# Exploring a minibinder for ribosomal protein bS20

The target is the bacterial small ribosomal subunit protein bS20.

Target sequence: MANHKSAIKRAKQSEARRMRNRMRKSRMKTAIRKLEEAIRNNAVDEAVERLREATSIIAKTASKGTIHRNTASRKISRLTRKVNGLKAAQSA

Starting binder sequence: SEEDMEDLMNTIIYAGVMVGMSWEEVEDIIKDVFEDDYKDDPELPERLIKAKKILYEALKKEKEKQ

This is the structural model for those sequences.
């Protein structure tokens, strides 16, 4: 029976950490969804602004340990290529 | 890992160039994102920031040629 208060404290801290991670993932997914909507709508200027926002949010999500850094790199790279393709099509 | 950190940092710089961010905007993101990696050094090493600014300028020049 060494320490039931410590076990309760650790359980509460673990639950808080999981909730924070869930909220960070949700914020990231929302930023990505809004960017992908702008791309689908061919809204080039909005897509550029949404990529700026999504890049910051995705990268910070990785820095907080919610996702791996290589996952963040792949997400940012994929979205950047999509926006570049959209910009190139507009200029053509 | 150190490779993953470097890759993410370079990826941020590339994205920033592609969307027309100034170096100052990119630098602010890098400082915010990697603050915990350098917290025992109250500033990001000047040498690292200088090297990444060079990369930024090189990528910007490359984009302008295309």
């Amino acid at each position: 029976m060494a320490n039931h208060k410590s076990a309760i404290k650790r359980a509460k801290q673990s639950e808080a950490r999981r909730m924070r991670n869930r909220m960070r993932k949700s914020r990231m997914k929302t930023a990505i969804r809004k960017l992908e909507e702008a791309i689908r709508n061919n809204a080039v200027d909005e897509a550029v602004e949404r990529l700026r926002e999504a890049t910051s949010i995705i990268a910070k999500t990785a820095s907080k340990g919610t996702i791996h850094r290589n996952t963040a790199s792949r997400k940012i790279s994929r979205l950047t290529r999509k926006v570049n393709g959209l910009k190139a099509a507009q200029s053509a | 890992s150190e490779e993953d950190m470097e890759d993410l940092m370079n990826t941020i710089i590339y994205a920033g160039v592609m969307v027309g961010m100034s170096w100052e905007e990119v630098e602010d993101i890098i400082k915010d994102v990697f603050e915990d990696d350098y917290k025992d050094d109250p500033e990001l090493p000047e040498r690292l920031i200088k090297a990444k600014k060079i990369l930024y300028e090189a990528l910007k020049k490359e984009k302008e040629k295309q």

All structures and binding effects described here are computed predictions, and none has been measured.

## D32Y

Asp32, in the binder's second helix, lies against target Lys60, forming a salt bridge and a backbone hydrogen bond. What happens when it becomes tyrosine?

The mutant ranks higher and becomes the parent sequence. Tyr32 gives up the salt bridge but keeps the packing and hydrogen bond, and binder Val33 now also touches Lys60. Contact with the lysine's hydrocarbon stem may repay the lost charge pair.

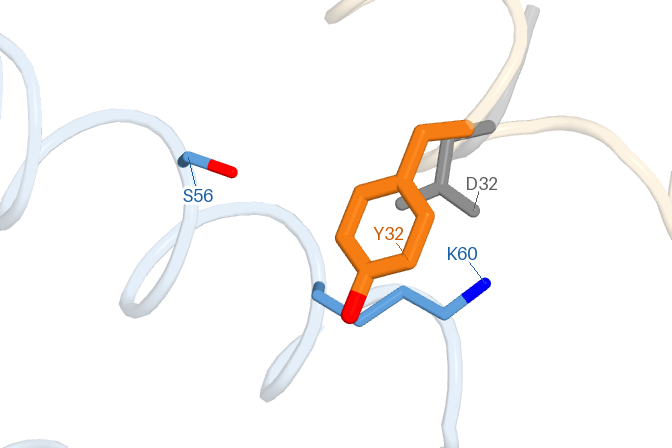
D32Y, with the old side chain in gray, the new one in orange, and target Ser56 and Lys60 in blue. Throughout, dashed lines are the polar contacts of just the one model drawn; the discussion ignores those that don't recur across predictions.

## M21W

The binder's loop residue Met21 rests against target Arg52. How does a bulkier tryptophan fare?

It is predicted to bind better, so M21W joins D32Y in the parent sequence. Trp21 contacts target Leu51, Arg52 and Thr55 and hydrogen-bonds to the backbone of Val48. The broad ring probably helps by covering more surface while supplying a hydrogen-bond donor.

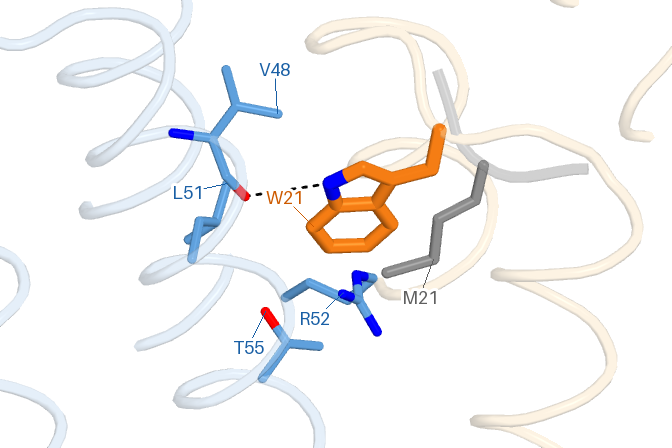
M21W beside target Val48, Leu51, Arg52 and Thr55.

## F34L

Phe34, in the binder's second helix, has no lasting contact with the target. Does a change to leucine matter?

The ranking is about the same, and like any mutant that fails to improve, this one is not carried forward. Leu34 also makes no consistent contact, which may explain the tie despite some shifts elsewhere.

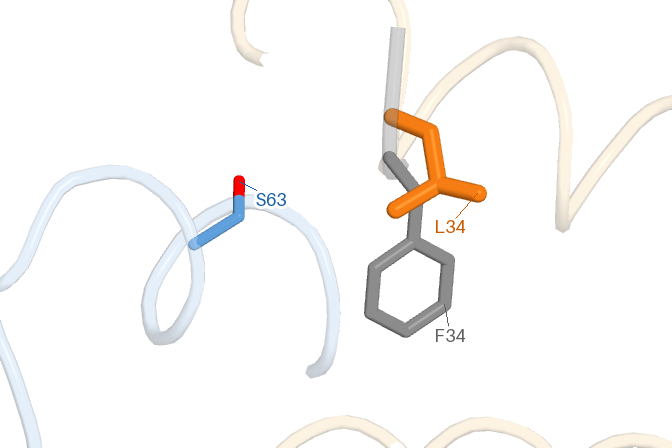
F34L shown with target Ser63.

## D36Q

Binder Asp36 forms a salt bridge from the second helix to target Lys64. Can neutral glutamine take its place?

The mutant comes out far behind in the prediction. Gln36 hydrogen-bonds to target Lys60 instead, and the bridge between binder Glu25 and target Arg52 also disappears. The pairing with Lys64 may help hold the whole helix in position.

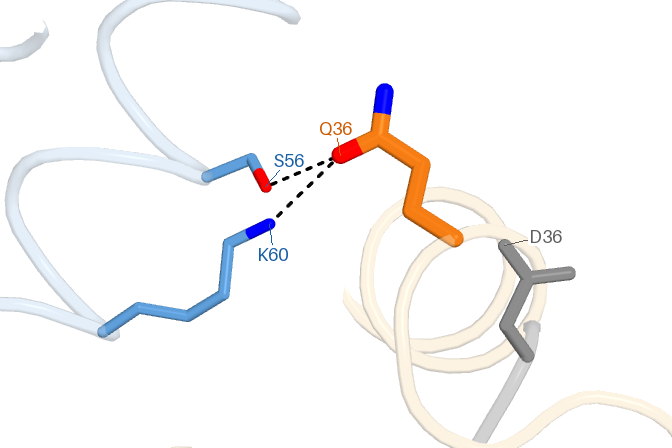
D36Q with target Ser56 and Lys60, the old binder superimposed on the new pose.

## W21D

Binder Trp21 touches target Leu51, Arg52 and Thr55 and bonds to the Val48 backbone. What if a small, negatively charged aspartate sits here?

The predicted effect is strongly negative. The mutant cannot be placed reliably on the target, so its contacts are unknown. Since methionine and tryptophan both fare better, this site likely needs a large, mostly nonpolar side chain.

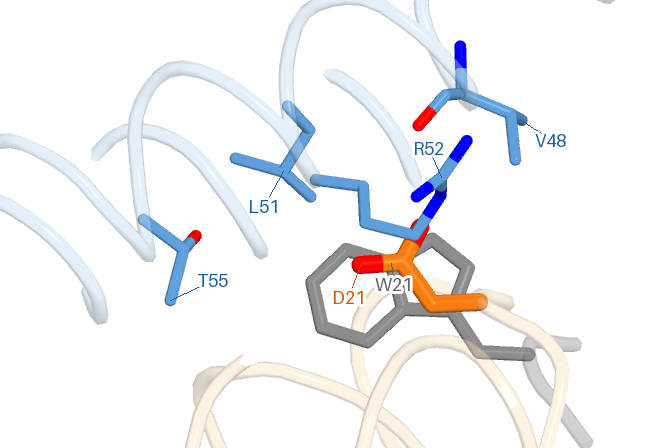
W21D overlaid on the parent's pose, with target Val48, Leu51, Arg52 and Thr55.

## I29L

Ile29, in the binder's second helix, only grazes target Arg52 and Ser56. What does its isomer leucine do?

The prediction hardly moves. Leu29 settles against target Ser56, but nonpolar contact with a small polar residue apparently adds little.

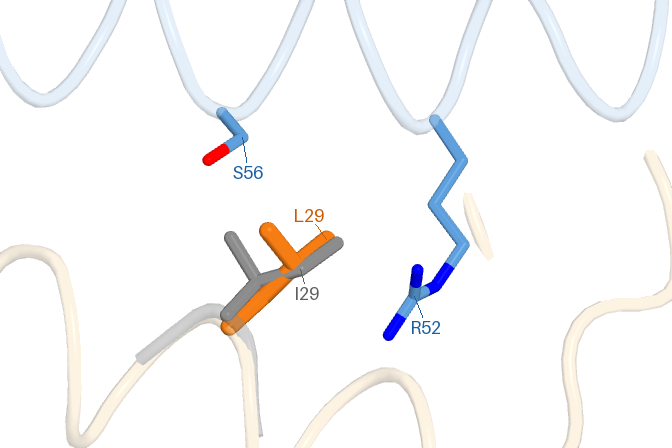
I29L near target Arg52 and Ser56.

## E35Q

Binder Glu35, also in the second helix, makes a salt bridge with target Lys60. What follows when glutamine removes the charge?

The mutant ranks level with the parent sequence, although Gln35 scarcely reaches Lys60. This bridge seems dispensable, perhaps because water competes for both charges.

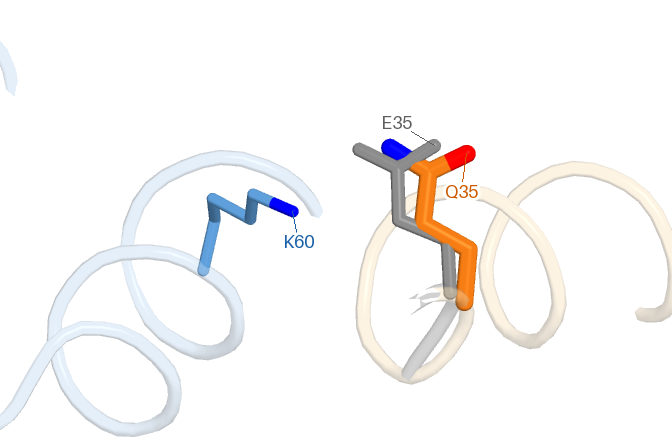
E35Q alongside target Lys60.

## E25Q

Glu25, early in the binder's second helix, packs and forms a salt bridge with target Arg52, but lies near the like-charged target Glu49. How does glutamine compare?

The predicted effect is neutral. Gln25 still leans on Arg52, and losing an attraction and a repulsion together may leave the balance intact.

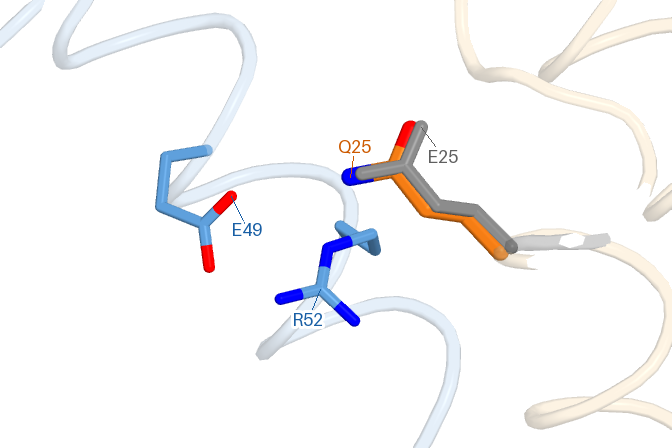
E25Q with target Glu49 and Arg52.

## V33A

Binder Val33 contacts target Ala59 and Lys60 from the second helix and has a backbone hydrogen bond with Ser63. What comes of trimming it to alanine?

The mutant is predicted to bind about as well. Ala33 retains the Ala59 and Ser63 interactions, while binder Ile29 gains contact with target Arg52 and Thr55, possibly offsetting the lost Lys60 packing.

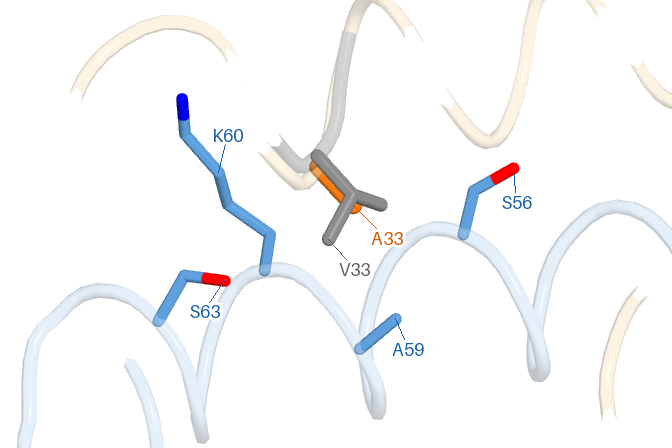
V33A among target Ser56, Ala59, Lys60 and Ser63.

## M18Q

Met18, in the binder's first helix, lies against target Asn84. Does polar glutamine change the outcome?

The result is essentially a tie. Gln18 hydrogen-bonds to Asn84, apparently trading the packing for an interaction of similar worth.

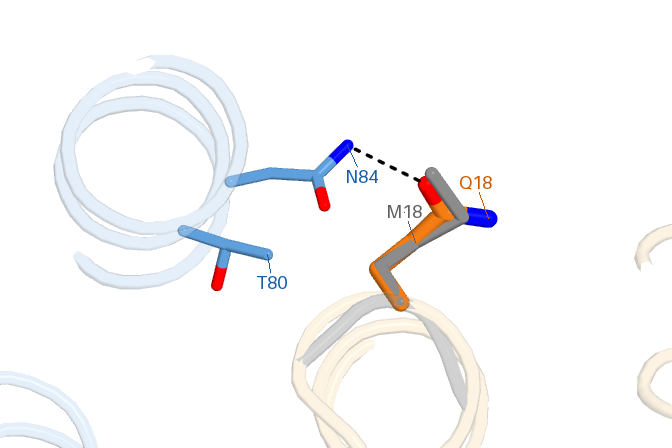
M18Q near target Thr80 and Asn84.

## T11Y

Binder Thr11 meets target Ser73 and Ile76 from the first helix. What does a much larger tyrosine bring?

This mutant is a poorer predicted binder. Tyr11 keeps Ser73 but loses Ile76. Binder Met5 and Leu8 also leave target Arg69, which pairs with binder Asp4 and Asp7 instead. The ring may push the helix out of its seat.

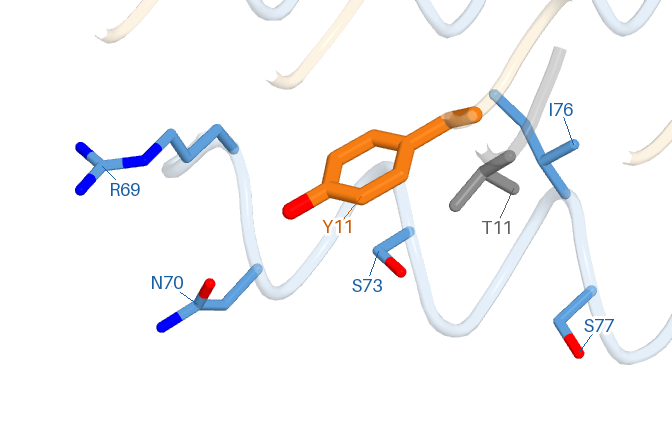
T11Y with target Arg69, Asn70, Ser73, Ile76 and Ser77.

## V19M

Val19, late in the binder's first helix, touches target Val48, Leu51, Val83 and Asn84, with a backbone hydrogen bond to Lys87. How does the longer methionine rank?

It ranks about even with the parent sequence. Met19 keeps those packing partners and adds Lys87, but binder Trp21 loses its bond to target Val48 and its contact with Thr55. The gains and losses plausibly cancel.

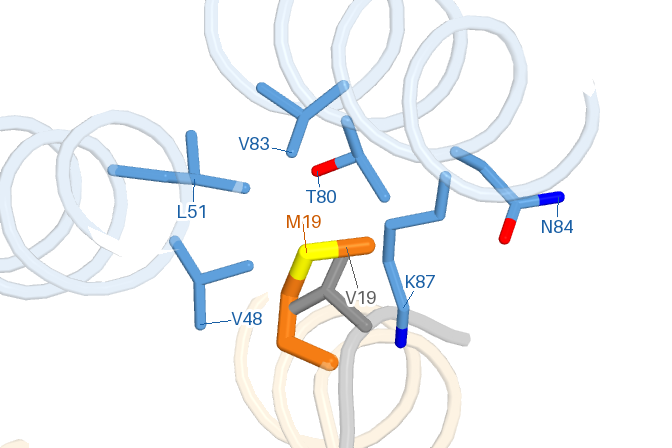
V19M amid target Val48, Leu51, Thr80, Val83, Asn84 and Lys87.

## E25K

Binder Glu25 pairs with target Arg52 and sits close to target Glu49. What if lysine reverses its charge?

Predicted binding is little changed. Lys25 still rests on Arg52. Because negative, neutral and positive residues perform alike here, the packing they share may count for more than charge.

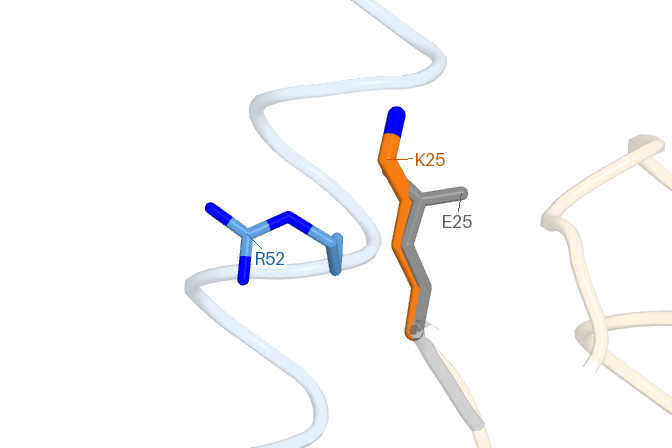
E25K next to target Arg52.

## Y32L

Binder Tyr32 lies against target Ser56 and Lys60, with a backbone hydrogen bond to the latter. What happens with leucine in place of the ring?

The mutant neither gains nor loses appreciably. Leu32 keeps Ser56 and makes a backbone hydrogen bond with target Ser63, while nearby packing rearranges. An aromatic ring therefore seems optional.

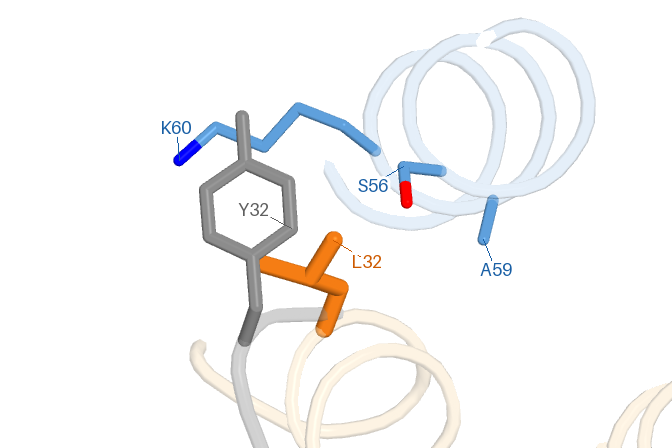
Y32L with target Ser56, Ala59 and Lys60.

## I29T

Binder Ile29 has only glancing contact with target Arg52 and Ser56. How does the smaller, polar threonine do?

It ranks lower. Thr29 hydrogen-bonds to Arg52 and touches Ser56, yet binder Leu8 loses target Ala72 and binder Ile12 loses target Thr55. As leucine is tolerated, nonpolar bulk here may support the arrangement of the binder's helices.

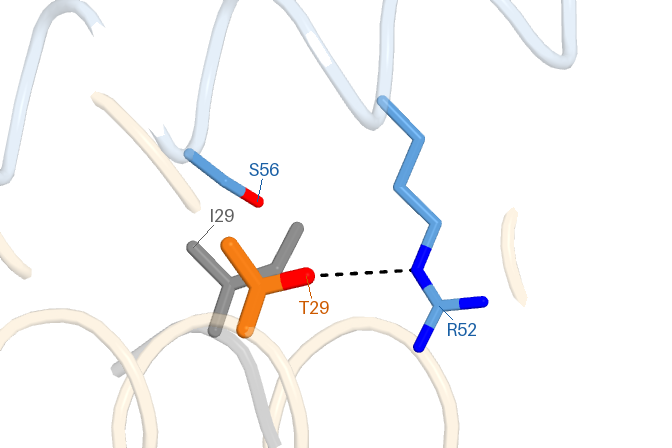
I29T beside target Arg52 and Ser56.

## A15V

Ala15, in the binder's first helix, sits against target Thr80. What is the effect of enlarging it to valine?

The predicted effect is negative. Despite its size, Val15 only brushes target Thr55, Ile76 and Thr80, and binder Leu8 loses target Ala59 and Ala72. The added bulk probably props the surfaces apart.

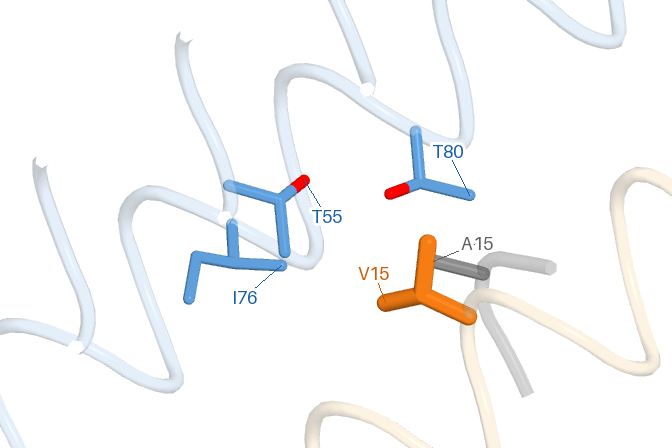
A15V with target Thr55, Ile76 and Thr80.

## I12L

Binder Ile12 contacts target Thr55 from the first helix. Does leucine, equal in size but differently branched, behave the same way?

The mutant is predicted to bind worse. Leu12 meets target Ala59 instead, and binder Trp21 loses its hydrogen bond to target Val48. Side-chain shape appears to matter here.

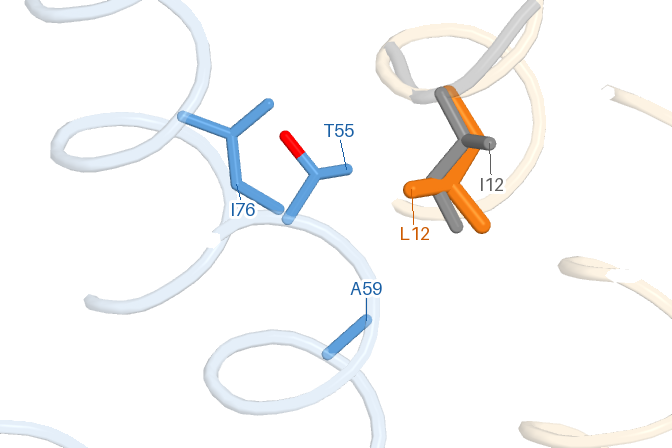
I12L near target Thr55, Ala59 and Ile76.

## V33L

Binder Val33 touches target Ala59 and Lys60 and shares a backbone hydrogen bond with Ser63. What if it grows to leucine?

The mutant comes out behind in the prediction. Leu33 retains only Ala59. Since alanine is tolerated and preserves the Ser63 bond, leucine may be too large for such a close approach.

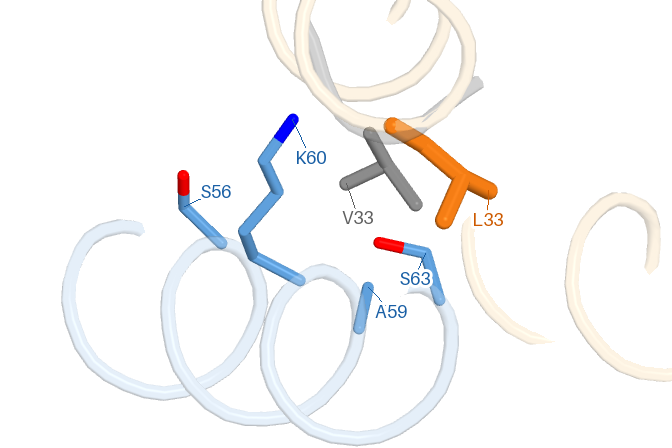
V33L among target Ser56, Ala59, Lys60 and Ser63.

## What bS20 wants from a binder

The best design is D32Y+M21W, which ranks far higher than the start and has a confidently predicted interface.

Final binder sequence: SEEDMEDLMNTIIYAGVMVGWSWEEVEDIIKYVFEDDYKDDPELPERLIKAKKILYEALKKEKEKQ

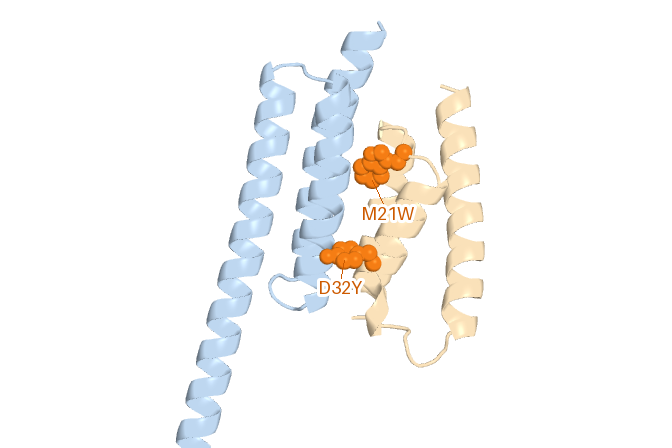
The final complex, with the target pale blue, the binder pale orange and the changed side chains, Trp21 and Tyr32, as orange spheres.

The predictions favor a large, mostly nonpolar residue in the binder's loop. Trp21 is the best of those tried, reaching target Val48, Leu51, Arg52 and Thr55, whereas aspartate is strongly disfavored.

Along the binder's first helix, they favor the existing close fit: compact Thr11 against target Ser73 and Ile76, Ile12 against target Thr55, and small Ala15 against target Thr80. Binder position 19 accepts valine or methionine in a largely nonpolar patch. Binder Leu8 also lies in the interface but is untested.

On the binder's second helix, they favor tyrosine or leucine at 32, isoleucine or leucine at 29, valine or alanine at 33, and Asp36 paired with target Lys64. Binder positions 18, 25, 34 and 35 tolerate the changes tried.

The predictions argue against extra bulk at binder positions 11, 15 and 33, leucine at 12, threonine at 29, and replacing the acid at 36 with glutamine. They also suggest that a new hydrogen bond or salt bridge is a poor trade when the surrounding packing is lost.